The binder, an antibody Fv, covers a patch of a helix-turn-helix domain protein from Selenomonadales: the face of one helix, the short loop after it and parts of nearby helices. All structures and binding changes here come from computation, with no lab measurement.

Target: MKPDYVVIGLRLKEARNQVKITQQELAAFAGVSVSYVKNTERGGKPSLEYLLSVAEKCNKTIDWLLNRVHSDNKSQTQEVEAIFDPDLKQMVDVLKKLMESDNQHLRGWTIIQFQNAFKEHYTATDD

Starting design: VH: EVQLVQSGAEVKKPGESLKISCRGSGYSSAEYYIGWVRQMPGKGLEWMGIIHIVFSVIRYSPSFQGQVTISADKSINTAYLQWSSLKASDTAMYYCARLKPSDGGPYKWFDYWGQGTLVTVSS VL: DIQMTQSPSSLSASVGDRVTITCRASQSISSYLNWYQQKPGKTPKLLIYAASTLQSGVPSRFSGSGSGTDFTLTISSLQPEDFATYYCQQASFSSPFSFGQGTKVEIK

Backbone model:
């Protein structure tokens, strides 16, 4: 499968924007020209070294930058990627922390509180 | 029109500090790095490190990491090379040079050089 | 680290001679090799970047070739002003710059 450099370019731009740096600042960090950064964001082919620099500077994985999430991919990353609502993300993060606790009483208490609070919406499957 | 002007020659004793300068003009400092290159008497060229003056991105050669400090003042487009305690073995010519990144790939070259600063360290 | 080895260390040649200087990298550097000229008592000057591209203002008698590990600088017809030391320099990502030890060209 050939890489879609237009999609990769959009992700490079998004990654840069999320950390709120200019093309000039990214170019300076990555050791490339501003023209190189502009070209990659418009569908030019990025080098591996450049992708590693962007991943480091922008706190992204190479897989995310390359759009390596395929339509048939059922990975744990896809489950997390679907959370755009910051309030929902915070709720999930708190529940994950409580459910991952070594304290079985805390884990059990969490389940009971969630079930009680959302009784009419809760389907009790623990798979 | 591109110019890199270095500070004048220095005669120093071991243990003294020193800060030499390289002022660039005639180009946009946001598009280039300044590199420092050492040439010991009768020897070849050794890169020491590079700096992006505008964004303060600094990279050192492993041989010079911890031996010198590279810094800049972007308001006057000037890079600096600094020793806290000079050694006789620091006697050399020190060049600054403008480092141009490629538009088409991840490589770079020194396209303009300063006149050099001779540093002599003798007991 | 990438080591750059130049051959020969020095040479003597007459005006009009074809001069060839080689540079070998310890591992592949693609075409990321530059050539510099330093005349006695003068600052270095860029001649060739990206293995074969002449810098603006460099005479056409200078040419560069090679890729991978083996690179050549050629002066097709040596001139008196070409008396200098020539340096290759790699610009690969693992180490921004390693210079060769230099080749001194003397004119008889």
């Amino acid at each position: 499968m050939k890489p879609d450099y237009v999609v990769i370019g959009l992700r490079l731009k998004e990654a840069r924007n999320q950390v709120k740096i200019t093309q000039q600042e990214l170019a300076a960090f990555a050791g490339v020209s501003v023209s190189y950064v502009k070209n990659t964001e418009r569908g030019g082919k990025p080098s591996l070294e450049y992708l590693l620099s962007v991943a480091e500077k922008c706190n992204k994985t190479i897989d995310w930058l390359l759009n390596r999430v395929h339509s048939d991919n059922k990975s744990q990353t896809q489950e997390v990627e679907a959370i755009f609502d910051p309030d929902l993300k915070q709720m999930v993060d708190v529940l994950k922390k409580l459910m991952e606790s070594d304290n079985q009483h805390l884990r059990g208490w969490t389940i009971i509180q969630f079930q009680n609070a959302f009784k009419e919406h809760y389907t009790a499957t623990d798979d | 029109e591109v110019q890199l002007v270095q500070s004048g020659a220095e005669v120093k004793k071991p243990g003294e500090s020193l800060k030499i300068s390289c002022r660039g003009s005639g180009y946009s400092s946001a598009e280039y790095y300044i590199g420092w290159v050492r040439q010991m008497p009768g020897k070849g060229l050794e890169w020491m490190g590079i700096i992006h003056i505008v964004f303060s991105v600094i990279r050192y050669s492993p041989s010079f990491q911890g031996q010198v400090t590279i810094s800049a003042d972007k308001s006057i487009n000037t890079a600096y090379l600094q020793w806290s305690s000079l050694k006789a073995s620091d006697t050399a010519m020190y060049y600054c040079a403008r480092l141009k990144p490629s538009d088409g790939g991840p490589y770079k070259w020194f396209d303009y050089w300063g006149q050099g600063t001779l540093v002599t360290v003798s007991s | 680290d990438i080591q750059m080895t130049q051959s020969p260390s020095s040479l003597s040649a007459s005006v009009g001679d074809r001069v060839t200087i080689t540079c070998r990298a310890s591992q592949s550097i693609s075409s990321y090799l530059n050539w510099y000229q330093q005349k006695p008592g003068k600052t270095p000057k860029l001649l060739i970047y990206a293995a074969s591209t002449l810098q603006s203002g460099v005479p056409s008698r200078f040419s560069g070739s090679g890729s991978g590990t083996d690179f050549t600088l050629t002066i097709s017809s040596l001139q008196p002003e070409d008396f200098a030391t020539y340096y290759c320099q790699q610009a690969s990502f693992s180490s921004p710059f390693s210079f060769g030890q230099g080749t001194k060209v003397e004119i008889k």

Numbering runs sequentially along each chain, without an antibody numbering scheme. Initially, CDR-H1 and CDR-H2 lie against the target helix carrying Gln24 to Phe29. CDR-H3 meets target loop residues Val32 and Ser33, and VL Phe93 rests on target Glu49. Each mutant is compared with the working design, the best so far.

For VH Arg59Ile, Ser102Lys and Gly104Asn, the predicted outcome is a large loss of affinity. Arg59 hydrogen-bonds to the backbone of target Phe29, which an isoleucine side chain cannot do. Lysine adds bulk where the Ser102 backbone bonds to target Ser33, and Gly104 only grazes target Tyr36. The mutant has no reliable pose, so the cause is uncertain.

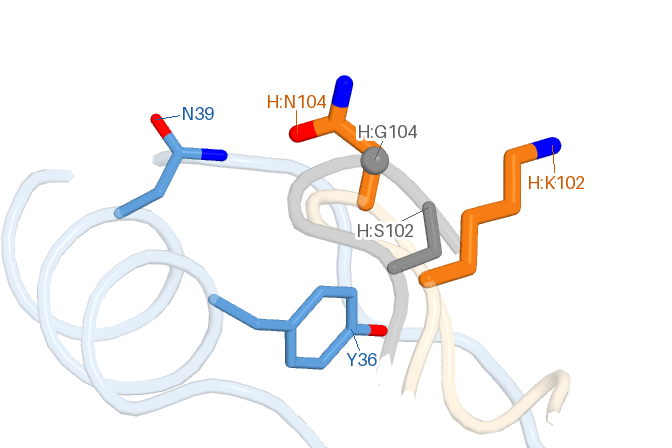
VH Ser102Lys and Gly104Asn near target Tyr36 and Asn39, with old side chains gray, new ones orange and target residues blue. Only one of the repeated predictions is pictured each time, with dashes for its possible hydrogen bonds; only those that persist from model to model count as bonds in the text.

Adding VH Phe55Asn, Val57Lys and Ser102Pro should make binding far weaker. Phe55 lies against target Gln24, Glu25 and Ala28, and Val57 against Ala28 and Phe29. Polar replacements probably suit this largely nonpolar patch poorly, while proline restricts the backbone beside target Ser33. No dependable pose emerges to check either idea.

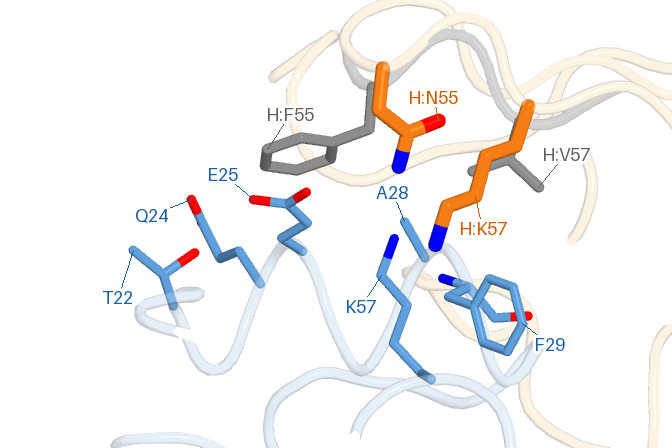
VH Phe55Asn and Val57Lys, overlaid on the earlier pose, near target Gln24, Glu25, Ala28 and Phe29.

Modeling suggests that with VH Tyr33His and Gly104Ser the binder gains affinity. Tyrosine hydrogen-bonds to the backbone of target Ala27, Ala28 and Gly31, whereas the smaller histidine bonds and packs only with Ala28. Ser104 brushes target Tyr36 as glycine does. The contacts do not explain the gain. This mutant becomes the working design.

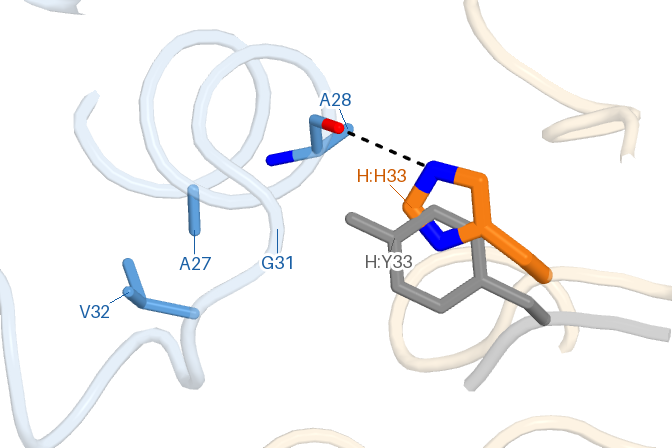
VH Tyr33His beside target Ala27, Ala28 and Gly31.

For binding, VH His33Tyr with Gly105Ser is predicted to be detrimental. Tyrosine recovers its hydrogen bonds, and VH Lys108 gains one to the backbone of target Gly31. Ser105 stays marginal, near target Val32 and Tyr36. Extra hydrogen bonds evidently guarantee nothing: histidine may fit better, or CDR-H3 may need the flexibility of Gly105.

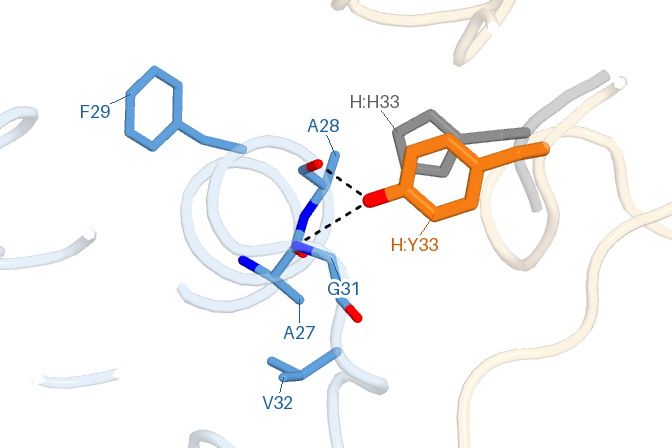
VH His33Tyr beside target Ala27, Ala28 and Gly31.

On this prediction, VH Pro101Lys, Ser104His and Pro106Leu would make binding weaker. Position 101 slides from target Val32 and Ser33 to Gly31 and Val32, position 106 leaves Val32 and Glu49 for Tyr36, and His104 finds no lasting contact. The VH Asp103 bond to target Ser33 disappears, as does packing on target Gly31 by VH Lys108 and VL Phe93. The rigid prolines may hold CDR-H3 in register.

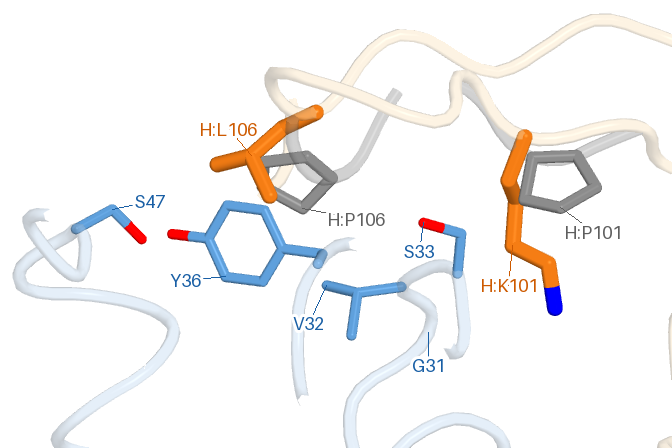
VH Pro106Leu and Pro101Lys near target Val32, Ser33 and Tyr36, with the old binder overlaid on the new pose.

After VH Phe55Leu and Ser102Ala, the binder is expected to fall far below the working design in affinity. Leucine keeps nonpolar character but lacks the flat ring that covers the target helix. Ser102 bonds to target Ser33 through its backbone, which alanine retains, though the hydroxyl could help shape the loop. The mutant cannot be placed with confidence, and either mutation may be responsible.

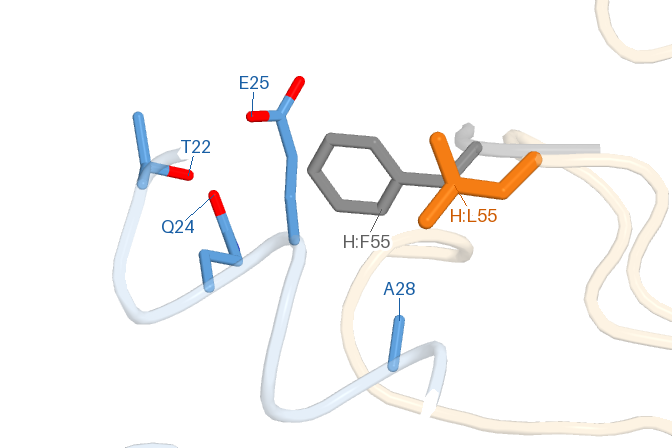
VH Phe55Leu near target Gln24, Glu25 and Ala28.

VH His52Ile with Lys108Met gives a large predicted loss of affinity. His52 sits against target Ala28 and Lys108 against target Gly31. Branched isoleucine may fit badly where a flat ring meets the helix, and methionine removes a charge, but the new pose is too uncertain to tell.

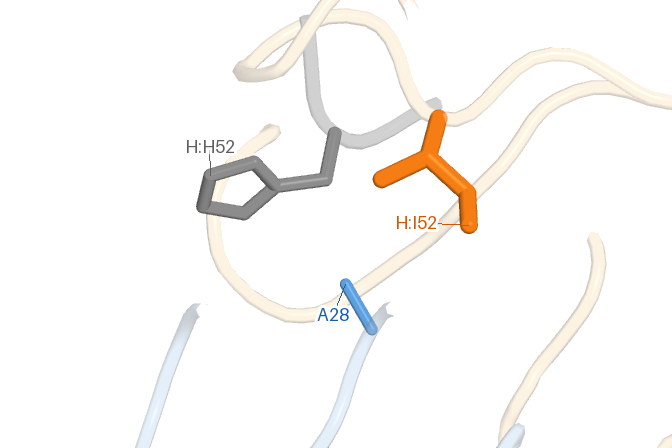
VH His52Ile beside target Ala28.

Introducing VH Glu31Asp and Tyr107Gly should tighten binding. Glu31 only skims target Gln24, while the shorter aspartate hydrogen-bonds to it. Gly107 gives up tyrosine's faint contact with target Gly31; VH Lys108 now bonds to that residue's backbone and VL Phe93 leaves it. A better-placed carboxylate and a less crowded loop could both contribute. Both mutations enter the working design.

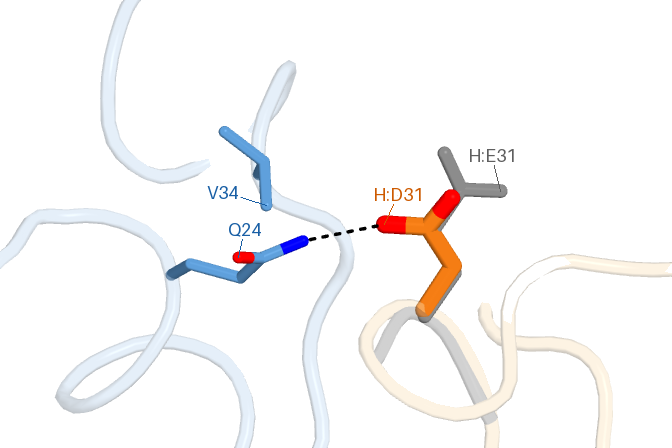
VH Glu31Asp near target Gln24 and Val34.

In the model, VH Asp103Tyr and Ser104Thr cost the binder much of its affinity. Asp103 hydrogen-bonds to target Ser33 and packs against Ser35. Tyrosine packs against both without the bond, and the pose shifts. Thr104 stays at the fringe of target Tyr36, so losing a compact hydrogen-bond acceptor at 103 is the likelier cause.

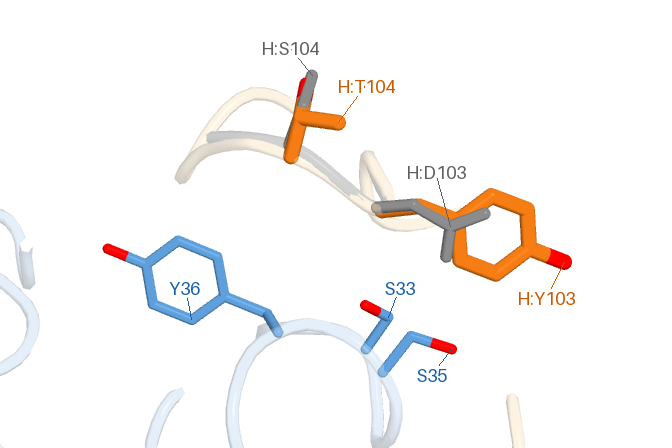
VH Asp103Tyr and Ser104Thr near target Ser33, Ser35 and Tyr36.

The combination of VH Val57Met, VH Gly107Phe and VL Ser30Tyr is computed to be detrimental to binding. Methionine covers target Ala28 and Phe29 as valine does, and neither new aromatic ring settles on the target. VH Arg59 loses its bond to target Phe29, and VH Lys108 lets go of target Gly31. Bulk at 107 may disturb its neighbor.

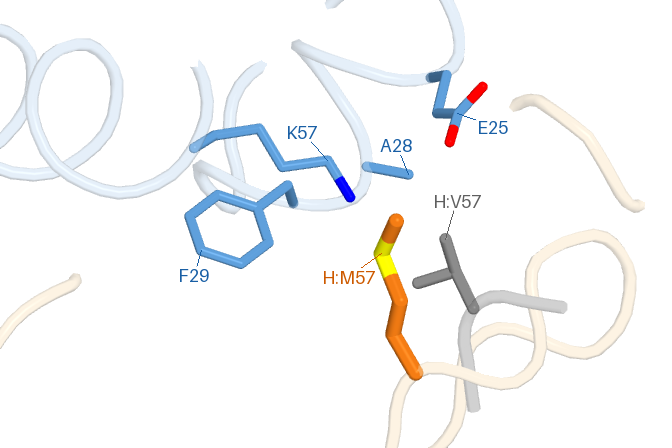
VH Val57Met near target Glu25, Ala28, Phe29 and Lys57.

As predicted here, VH Asp31Ser and Pro101Gly would make binding much weaker. Serine loses the bond to target Gln24, and glycine trades proline's packing on target Val32 and Ser33 for a glancing contact with Ser33. VH His33 picks up target Gly31, but VH Lys108 stops packing there and VH Asp103 loses its Ser33 bond. That bond also fails in the Pro101Lys mutant, suggesting that proline positions Asp103.

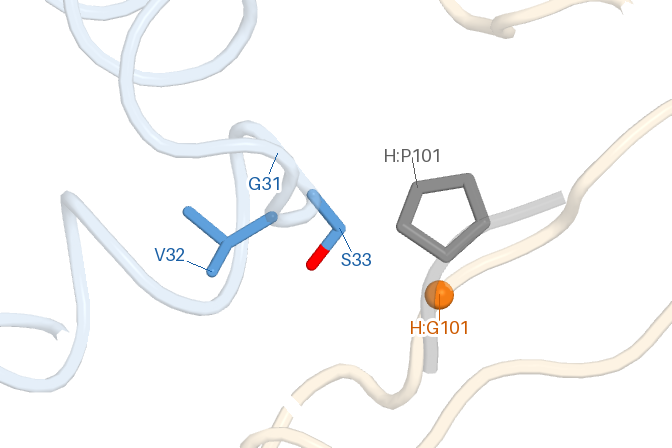
VH Pro101Gly beside target Gly31, Val32 and Ser33.

With VH Arg59Ile and Ser104Val, the binder is expected to lose affinity relative to the working design. Isoleucine drops the bond to target Phe29 and offers no stable contact in return. Val104 remains peripheral to target Tyr36, and VH Lys108 loses its bond to target Gly31. The lost polar contacts are a plausible explanation.

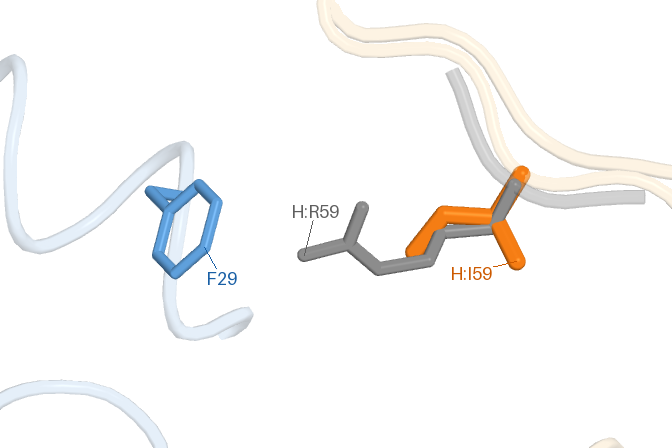
VH Arg59Ile near target Phe29.

For VH Val57Met, VH Lys108Gly and VL Ser92Leu, the prediction is a gain of affinity. Met57 keeps the packing on target Ala28 and Phe29, Gly108 abandons target Gly31, and position 92 stays off the target. VH Ser102 gains a backbone-to-backbone bond with target Ser33, and VH Pro106 packs on target Val32 and Glu49, while VL Phe93 leaves Glu49. VH Arg59 loses its bond, which therefore seems dispensable. Since Met57 also appears in a poorer mutant, reseating of CDR-H3 is the more plausible reason. The working design takes all three mutations.

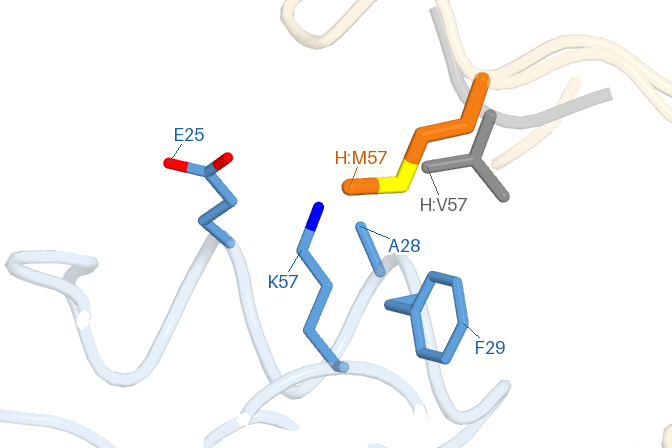
VH Val57Met beside target Ala28 and Phe29.

Adding VH Ser104Gly and VL Phe93Ile should weaken binding greatly. Phenylalanine spans target Ala30 and Gly31, but isoleucine reaches only Gly31. Position 104 grazes target Tyr36 either way. Reduced cover of the loop may matter, as may a more flexible CDR-H3.

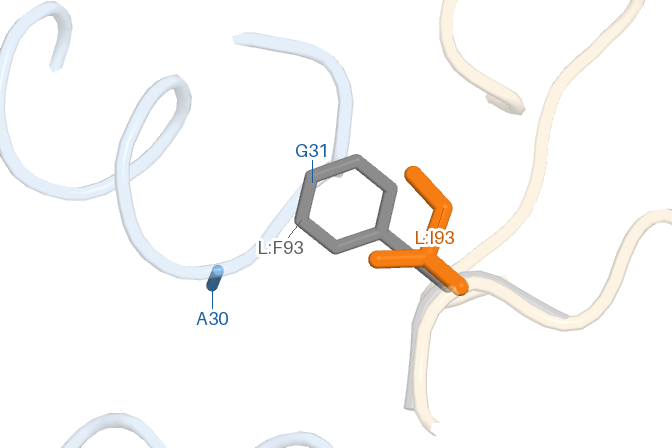
VL Phe93Ile near target Ala30 and Gly31, with the old binder overlaid on the new pose.

The best design carries VH Glu31Asp, Tyr33His, Val57Met, Gly104Ser, Tyr107Gly and Lys108Gly, plus VL Ser92Leu. Its interface is modeled with confidence, and its predicted binding is far better than at the start.

Final design: VH: EVQLVQSGAEVKKPGESLKISCRGSGYSSADYHIGWVRQMPGKGLEWMGIIHIVFSMIRYSPSFQGQVTISADKSINTAYLQWSSLKASDTAMYYCARLKPSDSGPGGWFDYWGQGTLVTVSS VL: DIQMTQSPSSLSASVGDRVTITCRASQSISSYLNWYQQKPGKTPKLLIYAASTLQSGVPSRFSGSGSGTDFTLTISSLQPEDFATYYCQQALFSSPFSFGQGTKVEIK

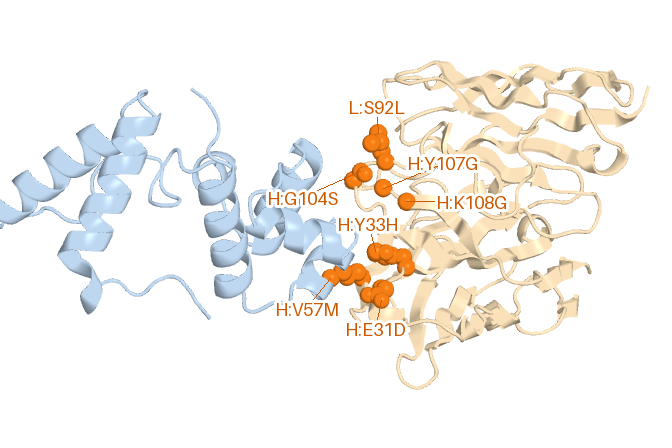
The final complex, with the target pale blue, the binder pale orange and side chains that differ from the start as orange spheres.

Although no mutation is tested alone, the predictions favor a consistent pattern. Along the target helix, they favor a short acceptor, VH Asp31, for Gln24, and flat rings around Ala28 from VH His33, His52 and Phe55. A nonpolar side chain at VH 57 covers target Ala28 and Phe29, and aromatic VL Phe93 covers target Ala30 and Gly31.

At the target loop, they favor a closely fitted CDR-H3. VH Pro101 and Pro106 pack on target Val32, with Pro106 also reaching Glu49 and Tyr50. VH Ser102 and Asp103 hydrogen-bond to target Ser33, and serine is the preferred residue at VH 104. Glycines at VH 107 and 108 appear to leave room for the Gly107 backbone to bond with target Gly31.

The predictions argue against replacing the prolines or the rings on the helix, putting polar side chains at VH 55 and 57, and adding bulk at VH 102 to 104 or 107.